# Side-chain choices in a minibinder against endoribonuclease YbeY

The target is endoribonuclease YbeY from Chloroflexota: MTTDSSYDINFQVNLETDLALPLVRMQQAIEWLLREHDETAGTGVSVVFVDDDEIRKLNQQFRQVNTPTDVLSFPADVPLIPEDEDSEPYLGDLVLGLPYIQRQAQSENHSLSDELVLAVIHGTLHLLDYDHNNAANQAEMWSVQAEALQAMGAAITVPLFTFDDDPSGPDRGK

The starting design is a minibinder of 76 residues: SNLNYSQPMILIHIFRHKVREALKRGDDKLAKEIEKEFKKRYREFFRNSYGEPISDETLEGLVEAIKKSPDKPEKN

Here is the predicted structure of the unmutated complex.
């Protein structure tokens, strides 16, 4: 029952936009991953949509890359409220570059909805301590990513190009 | 507005970065100003599990934990 395993997923839109955002679908994607990884009920994740300039500043500050990007993950590495043993677990925050993701969707001929679902899946896997820093880790991360995309019914659920023969697929592994 | 996020880990990571840069330069006054602003913002947005404002003692403990912790790298 989802109510017995409900998670605390919060969204905030920090830019002016007329786009219809698939928040229910994005929340379902995050919750699927948390459930698949046996995360404690009540575990929190926050997602914020920002413009190019804002995500570029964060990317420069933390990764020394002065460009916009699709998603940045900020994992929880301290308790949010020390000494409060009753506090709910917290996994981390995701920052999504909405205009960047929209351009990426257009470039790949994917729906914005599918690309946003992919972005939160990818970001949440980083919060769950997945990485693509070597071949074994990458294979594991991409396998779970593909399962989550398929569970969400995204059109890009089958990983067709993940290696050297890829004719310029999107860069999901920054 | 770098310290105006209501997402806790973004705020914590920005705070850690700024305070470490100030301390690296020996600018203790700036570091204290950054800590004061962080505590103000954190108290605005977050409550304990009983719905109460976070005490000054708990915020000081958090600040010290953040300053001493190895951070998890930000990822994309």

The site on the target includes a strand surface bearing Gln12, Val48, Phe74 and Asp93, helical residues such as Glu54, Phe62 and His126, and a loop running from Ala76 through Glu83 and beyond. The binder meets it with an N-terminal loop, three helices and a C-terminal tail. All structures and effects described here come from computation, not from experiment.

Each mutant is made from the working design, meaning the best design so far, and is compared with it.

## The N-terminal loop and the start of helix 1

The first mutant carries Q7L, and the predicted verdict is strongly detrimental. Gln7, in the binder's N-terminal loop, hydrogen bonds to target Gln12 and lies against Ser46, Val48 and Asp93. Leucine keeps only the contact with Val48. It is similar in size to glutamine but has no amide, so it is probably a poor partner for this largely polar patch. Gln7 stays.

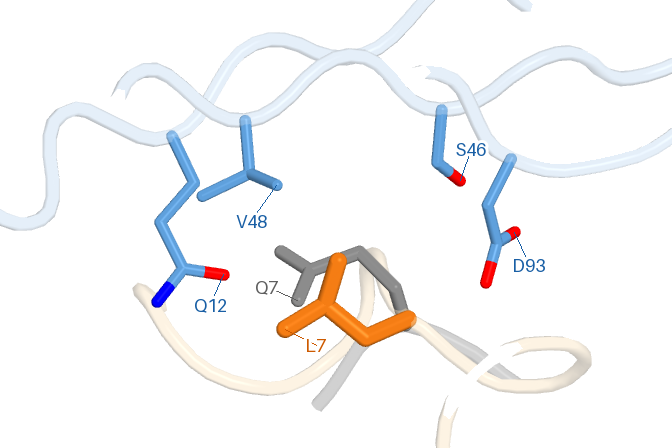
The Q7L substitution beside target Gln12, Ser46, Val48 and Asp93, with the old side chain in gray, the new one in orange and target residues in blue. Only one of the repeated predictions is pictured each time, with dashes for its possible hydrogen bonds; the text counts only contacts that most of the models share.

The M9I mutant, modelled in complex with the target, is seemingly a weaker binder. Met9 of helix 1 rests among target Phe74, Pro75, Ala76, Tyr90 and Asp93. Isoleucine trades Pro75 for Gly92 and preserves the backbone hydrogen bond to Asp93. The binder's tail also changes, losing hydrogen bonds to target Asp77 and Arg63 while gaining one to His122. A side chain branched so near the backbone may fit this position less well, and methionine is retained.

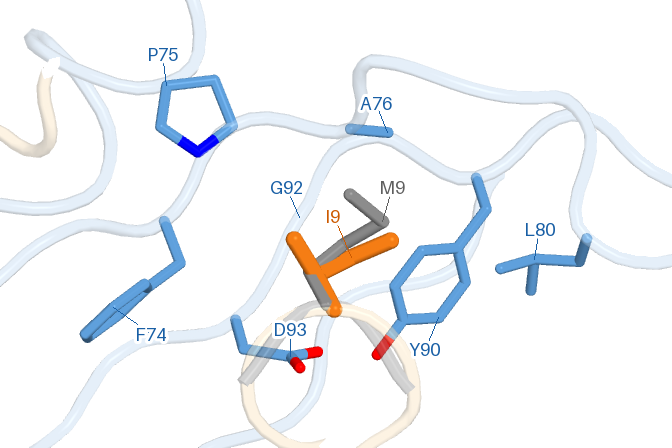
The M9I substitution among target Phe74, Pro75, Ala76, Tyr90, Gly92 and Asp93.

The Y5H mutant is expected to bind more weakly than the working design. In the N-terminal loop, Tyr5 both leans on target Glu54 and hydrogen bonds to it, whereas histidine finds no lasting partner. Nearby, binder Gln7 loses contact with target Ser46 and Asp93, although the backbone of binder Ser6 gains a bond to Ser46. The smaller, more polar ring may seat the loop less securely. The substitution is dropped.

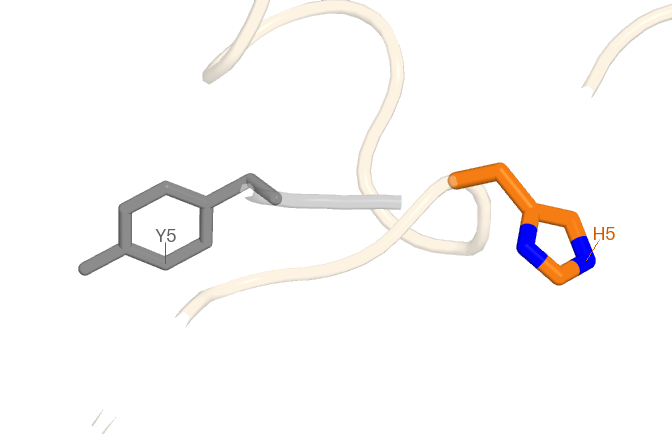
The Y5H substitution, with the old binder laid onto the new pose.

## Helices 2 and 3 along the target loop

Grafting G61K onto the working design improves its predicted grip on the target. Gly61 in helix 3 has no side chain and makes no persistent contact. Lysine reaches target Pro82 and Glu83 and forms a salt bridge with the latter, while the backbone of binder Asn76 gains a hydrogen bond to target His122. Charge pairing with the acidic loop is the likely benefit, and replacing glycine may also steady the helix. G61K is carried forward.

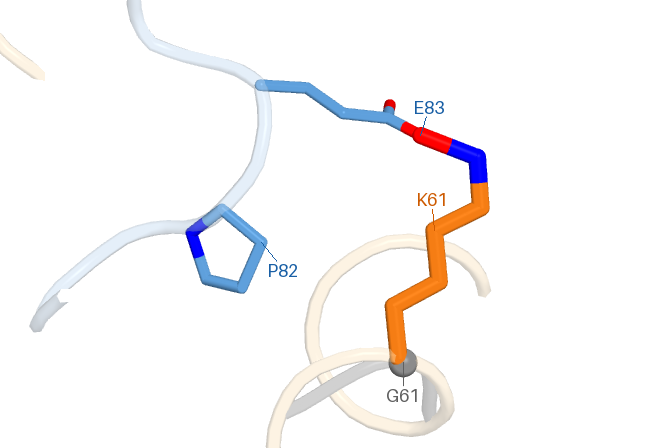
The G61K substitution beside target Pro82 and Glu83.

For Y50F, the computed verdict is inconsequential. Tyr50 in helix 2 hydrogen bonds to target Asp86, and phenylalanine, lacking the hydroxyl, only grazes that residue. The bond appears to contribute little, as often happens when water can satisfy both partners. The working design keeps Tyr50.

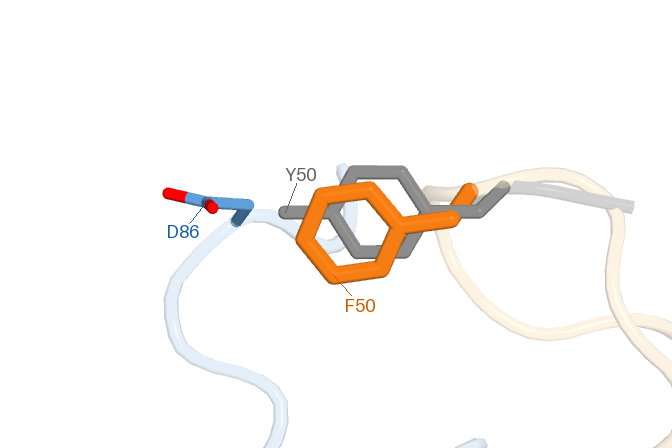
The Y50F substitution beside target Asp86.

## The target strands and their borders

Modelled on the target, the double mutant Q7Y and H13I appears to be a much weaker binder. Tyr7 touches target Gln12 and Val48 but lacks the hydrogen bond that glutamine makes. In helix 1, Ile13 still meets target Phe62 and Phe74 but cannot reproduce the bond from histidine to the backbone of Pro75. Binder His17 also loses target Phe62, and binder Lys75 shifts its salt bridge from target Asp131 to Asp129. Both substitutions remove a polar link, so the cost cannot be apportioned, though Q7L already suggests that position 7 is sensitive. Neither is kept.

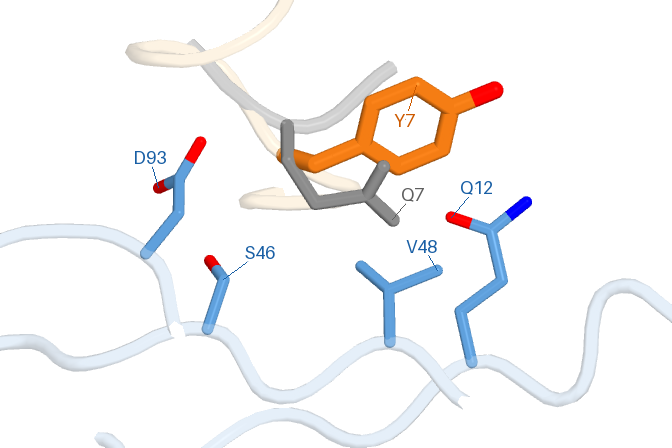
The Q7Y substitution beside target Gln12, Ser46, Val48 and Asp93.

The R47V mutant is expected to bind on par with the working design. Position 47 of helix 2 only brushes target Ile81, whether it holds arginine or valine. With so little contact, a considerable change in size and charge apparently goes unnoticed. Arg47 remains.

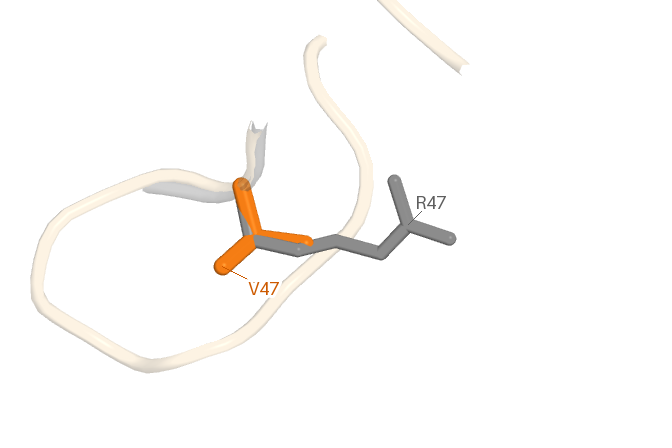
The R47V substitution in the binder.

Introducing E74V greatly tightens the predicted hold on the target. Glu74, in the binder's tail, lies against target Phe62 and Phe74, with no salt bridge to compensate for its charge. Valine keeps both aromatic contacts and adds target Leu72. The likely explanation is that a compact nonpolar group covers this hydrophobic patch without the cost of stripping water from a carboxylate. E74V joins G61K in the working design.

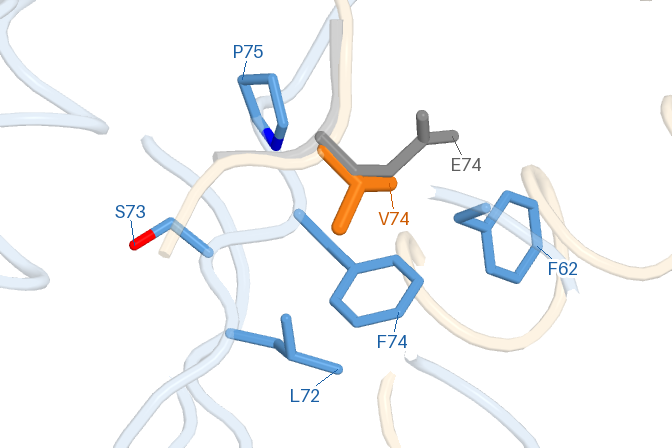
The E74V substitution beside target Phe62, Leu72, Ser73, Phe74 and Pro75.

The predicted verdict on Y5F is neutral. Binder Tyr5 now rests on target Leu58 as well as Glu54, and phenylalanine preserves both contacts while giving up the hydrogen bond to Glu54. Taken with Y5H, this suggests that the six-membered ring matters more than its hydroxyl. Tyr5 is left in place.

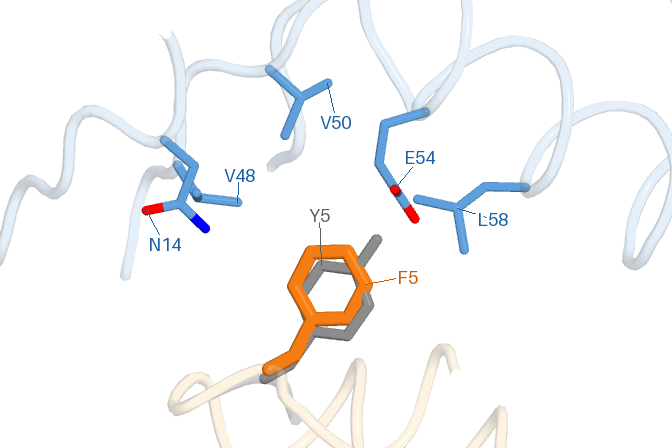
The Y5F substitution among target Asn14, Val48, Val50, Glu54 and Leu58.

## Around target Asp77 and Leu80

With S49K and D71G together, the modelled complex points to a stronger binder. Ser49 in helix 2 hydrogen bonds to target Asp84 and touches Asp86, whereas lysine forms a salt bridge with target Asp8 and lies along Leu80. Tail position 71 scarcely meets target Asp77 as either aspartate or glycine. Elsewhere, binder His13 gains a hydrogen bond to Asp77, while binder Ser6 and Tyr50 lose theirs to target Gln12 and Asp86.

The new salt bridge may be responsible, but so may the removal of a negative charge near Asp77, or the extra freedom glycine gives the tail. No mutant separates these effects, and both substitutions are carried forward.

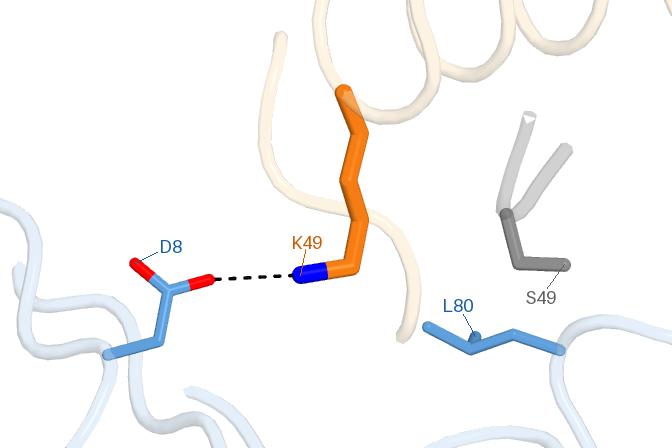
The S49K substitution beside target Asp8 and Leu80, with the old binder laid onto the new pose.

The mutant combining I12L and R16Y is expected to bind far more weakly than the working design. In helix 1, Ile12 sits against target Val78, which leucine hardly reaches. Arg16 forms a salt bridge with target Asp77, whereas tyrosine makes no stable contact, and the bond from binder His13 to Asp77 disappears too. The helix probably suffers from losing polar and nonpolar attachments to the same loop, although the share of each substitution is unknown. Both are discarded.

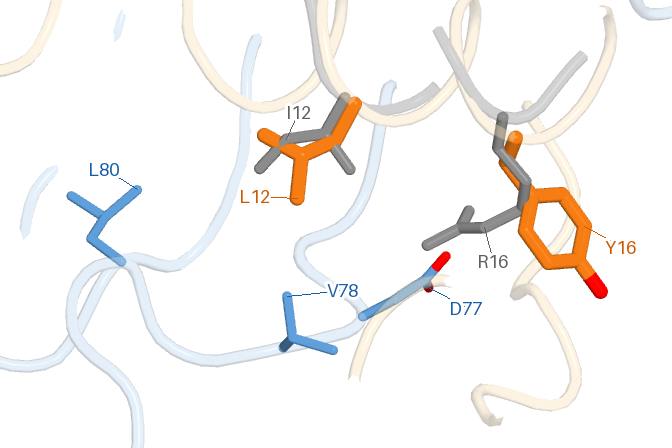
The I12L and R16Y substitutions beside target Asp77, Val78 and Leu80.

## Helix 1 and the C-terminal tail

Grafting P8Y and I10L onto the working design greatly loosens its predicted grip. At the start of helix 1, Tyr8 keeps the contacts of proline with target Leu80 and Tyr90 and adds a backbone hydrogen bond to Asp93. Leu10 retains target Phe74 and its own backbone bond to Asp93, but it leans toward Leu58 and gives up the packing of isoleucine against Asp93 and Val95. Binder Met9, His13 and Phe45 lose links to target Phe74, Asp77 and Leu80, respectively. Proline may set the start of the helix and isoleucine may fit the strand surface better, but the pair cannot show which matters more. Neither substitution is adopted.

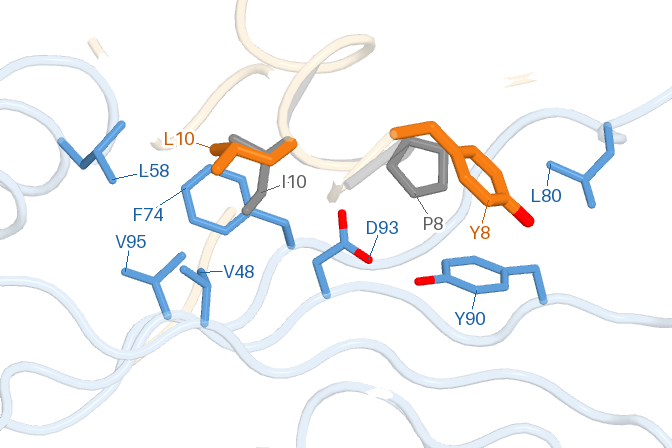
The P8Y and I10L substitutions among target Leu58, Phe74, Leu80, Tyr90, Asp93 and Val95.

For M9Y, the computed verdict is no appreciable change. Tyrosine occupies much the same pocket as binder Met9, adding contact with target Leu80 and a hydrogen bond to the backbone of Val78. It no longer presses against Asp93, though the backbone bond persists, and binder Tyr42 replaces Lys49 against Leu80. Gains and losses plausibly cancel, and Met9 stays.

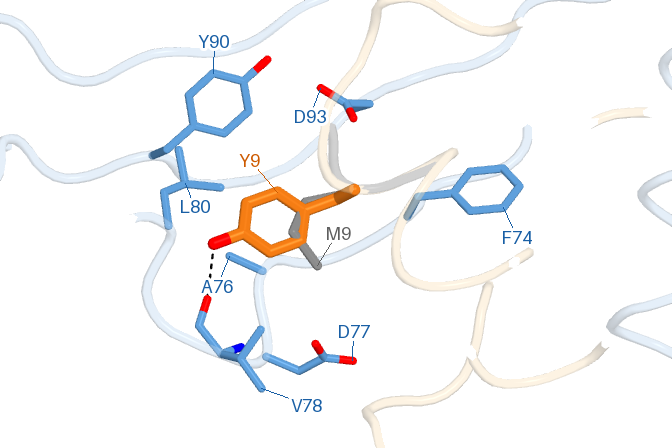
The M9Y substitution among target Phe74, Ala76, Val78, Leu80, Tyr90 and Asp93.

The N76T mutant, modelled with the target, seems no different as a binder. Asn76, the binder's C-terminal residue, hydrogen bonds to target Arg63 and Thr69. Threonine keeps the Thr69 bond and exchanges the Arg63 bond for one to the backbone of Val71. Its own backbone still bonds to target His126 and His132, though no longer to His122. Either small polar residue apparently serves, and Asn76 is retained.

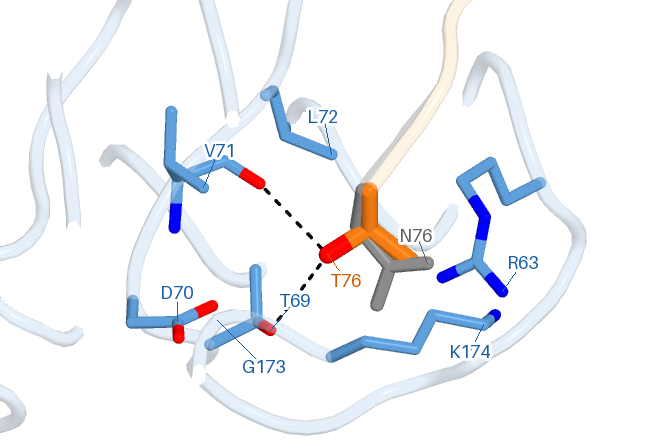
The N76T substitution among target Arg63, Thr69, Val71 and Lys174.

The M9W mutant is predicted to show weaker binding than the working design. Tryptophan keeps every partner of binder Met9 and also reaches target Asp77, Val78 and Leu80. However, binder Ile12 loses Val78 and binder Lys49 loses Leu80. Since tyrosine is tolerated, the pocket evidently accepts a ring, but the larger indole may crowd out its neighbours. A residue can thus gain contacts while the whole design fares worse. Methionine is kept.

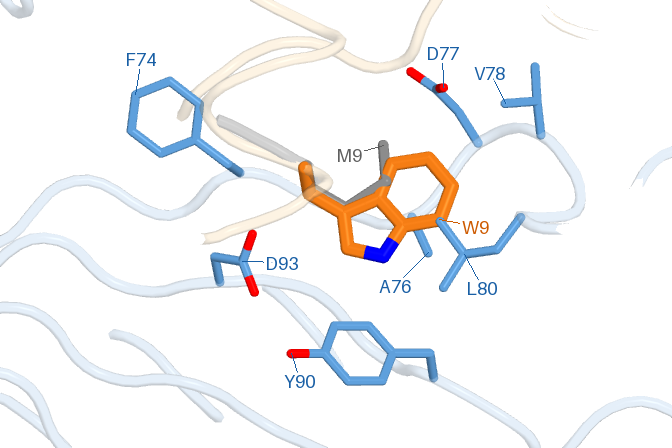
The M9W substitution among target Phe74, Asp77, Val78, Leu80, Tyr90 and Asp93.

Placing I14W and V74E in the working design weakens its predicted hold. Ile14 in helix 1 rests on target Phe62, whereas tryptophan only skims Gln61 and Phe62. In the tail, the return to glutamate forfeits the contact with target Leu72. Reversing the favorable E74V substitution probably contributes to the loss, but the separate effect of I14W cannot be read from this pair. Ile14 and Val74 remain.

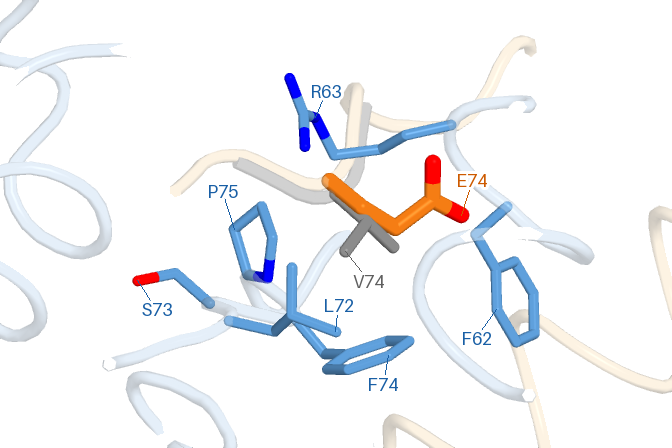
The V74E substitution beside target Phe62, Arg63, Leu72 and Phe74.

The predicted effect of K75S is inconsequential. Lys75 in the binder's tail forms a salt bridge with target Asp131. Serine gives this up but still touches target His126 and keeps the backbone-to-backbone hydrogen bond with Ser73. The main chain may therefore matter more here than the charge. The working design keeps Lys75.

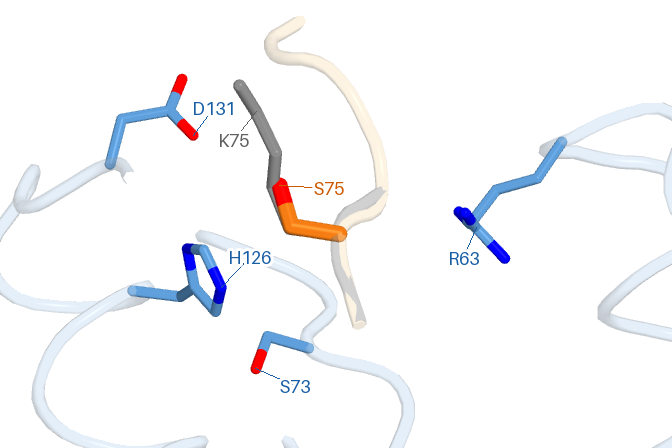
The K75S substitution among target Arg63, Ser73, His126 and Asp131.

## The interface as a whole

The best design of the series carries S49K, G61K, D71G and E74V. It ranks far above the starting design, and its interface is predicted with confidence.

Its sequence is: SNLNYSQPMILIHIFRHKVREALKRGDDKLAKEIEKEFKKRYREFFRNKYGEPISDETLEKLVEAIKKSPGKPVKN

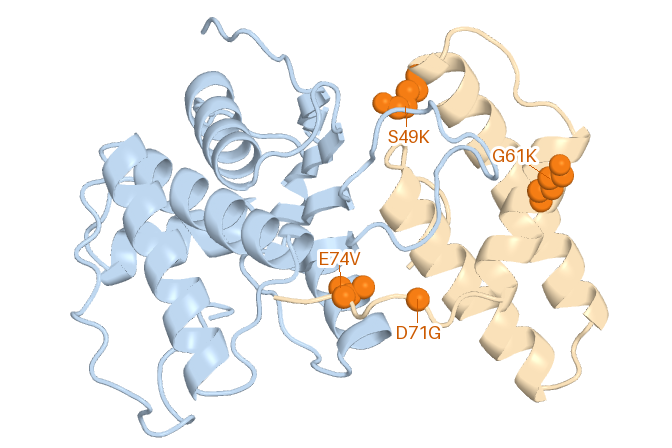
The whole final complex, with the target in pale blue, the binder in pale orange and the side chains that differ from the start as orange spheres.

The predictions favor a binder whose N-terminal loop and helix 1 fit the target closely. Position 5 suits tyrosine or phenylalanine, and position 7 suits glutamine, which bonds to target Gln12. Position 9 accepts methionine or tyrosine. Pro8, Ile10, Ile12 and Ile14 supply nonpolar packing, while His13 and Arg16 engage target Pro75 and Asp77, although the evidence for these residues comes only from double mutants.

Beyond helix 1, the predictions favor a compact hydrophobic residue at binder position 74, facing target Phe62, Leu72 and Phe74, and a lysine at position 61, facing target Glu83. Lys49, directed at target Asp8, is favored in combination with Gly71. Binder positions 47, 50, 75 and 76 tolerate the alternatives tried, with the latter two attached partly through their backbones.

The choices to avoid, on these predictions, are a carboxylate against the hydrophobic patch, histidine at position 5, leucine at position 7, and either β-branched isoleucine or bulky tryptophan at position 9. Changes that pull helix 1 away from target Pro75, Asp77, Val78 or Val95 are also disfavored.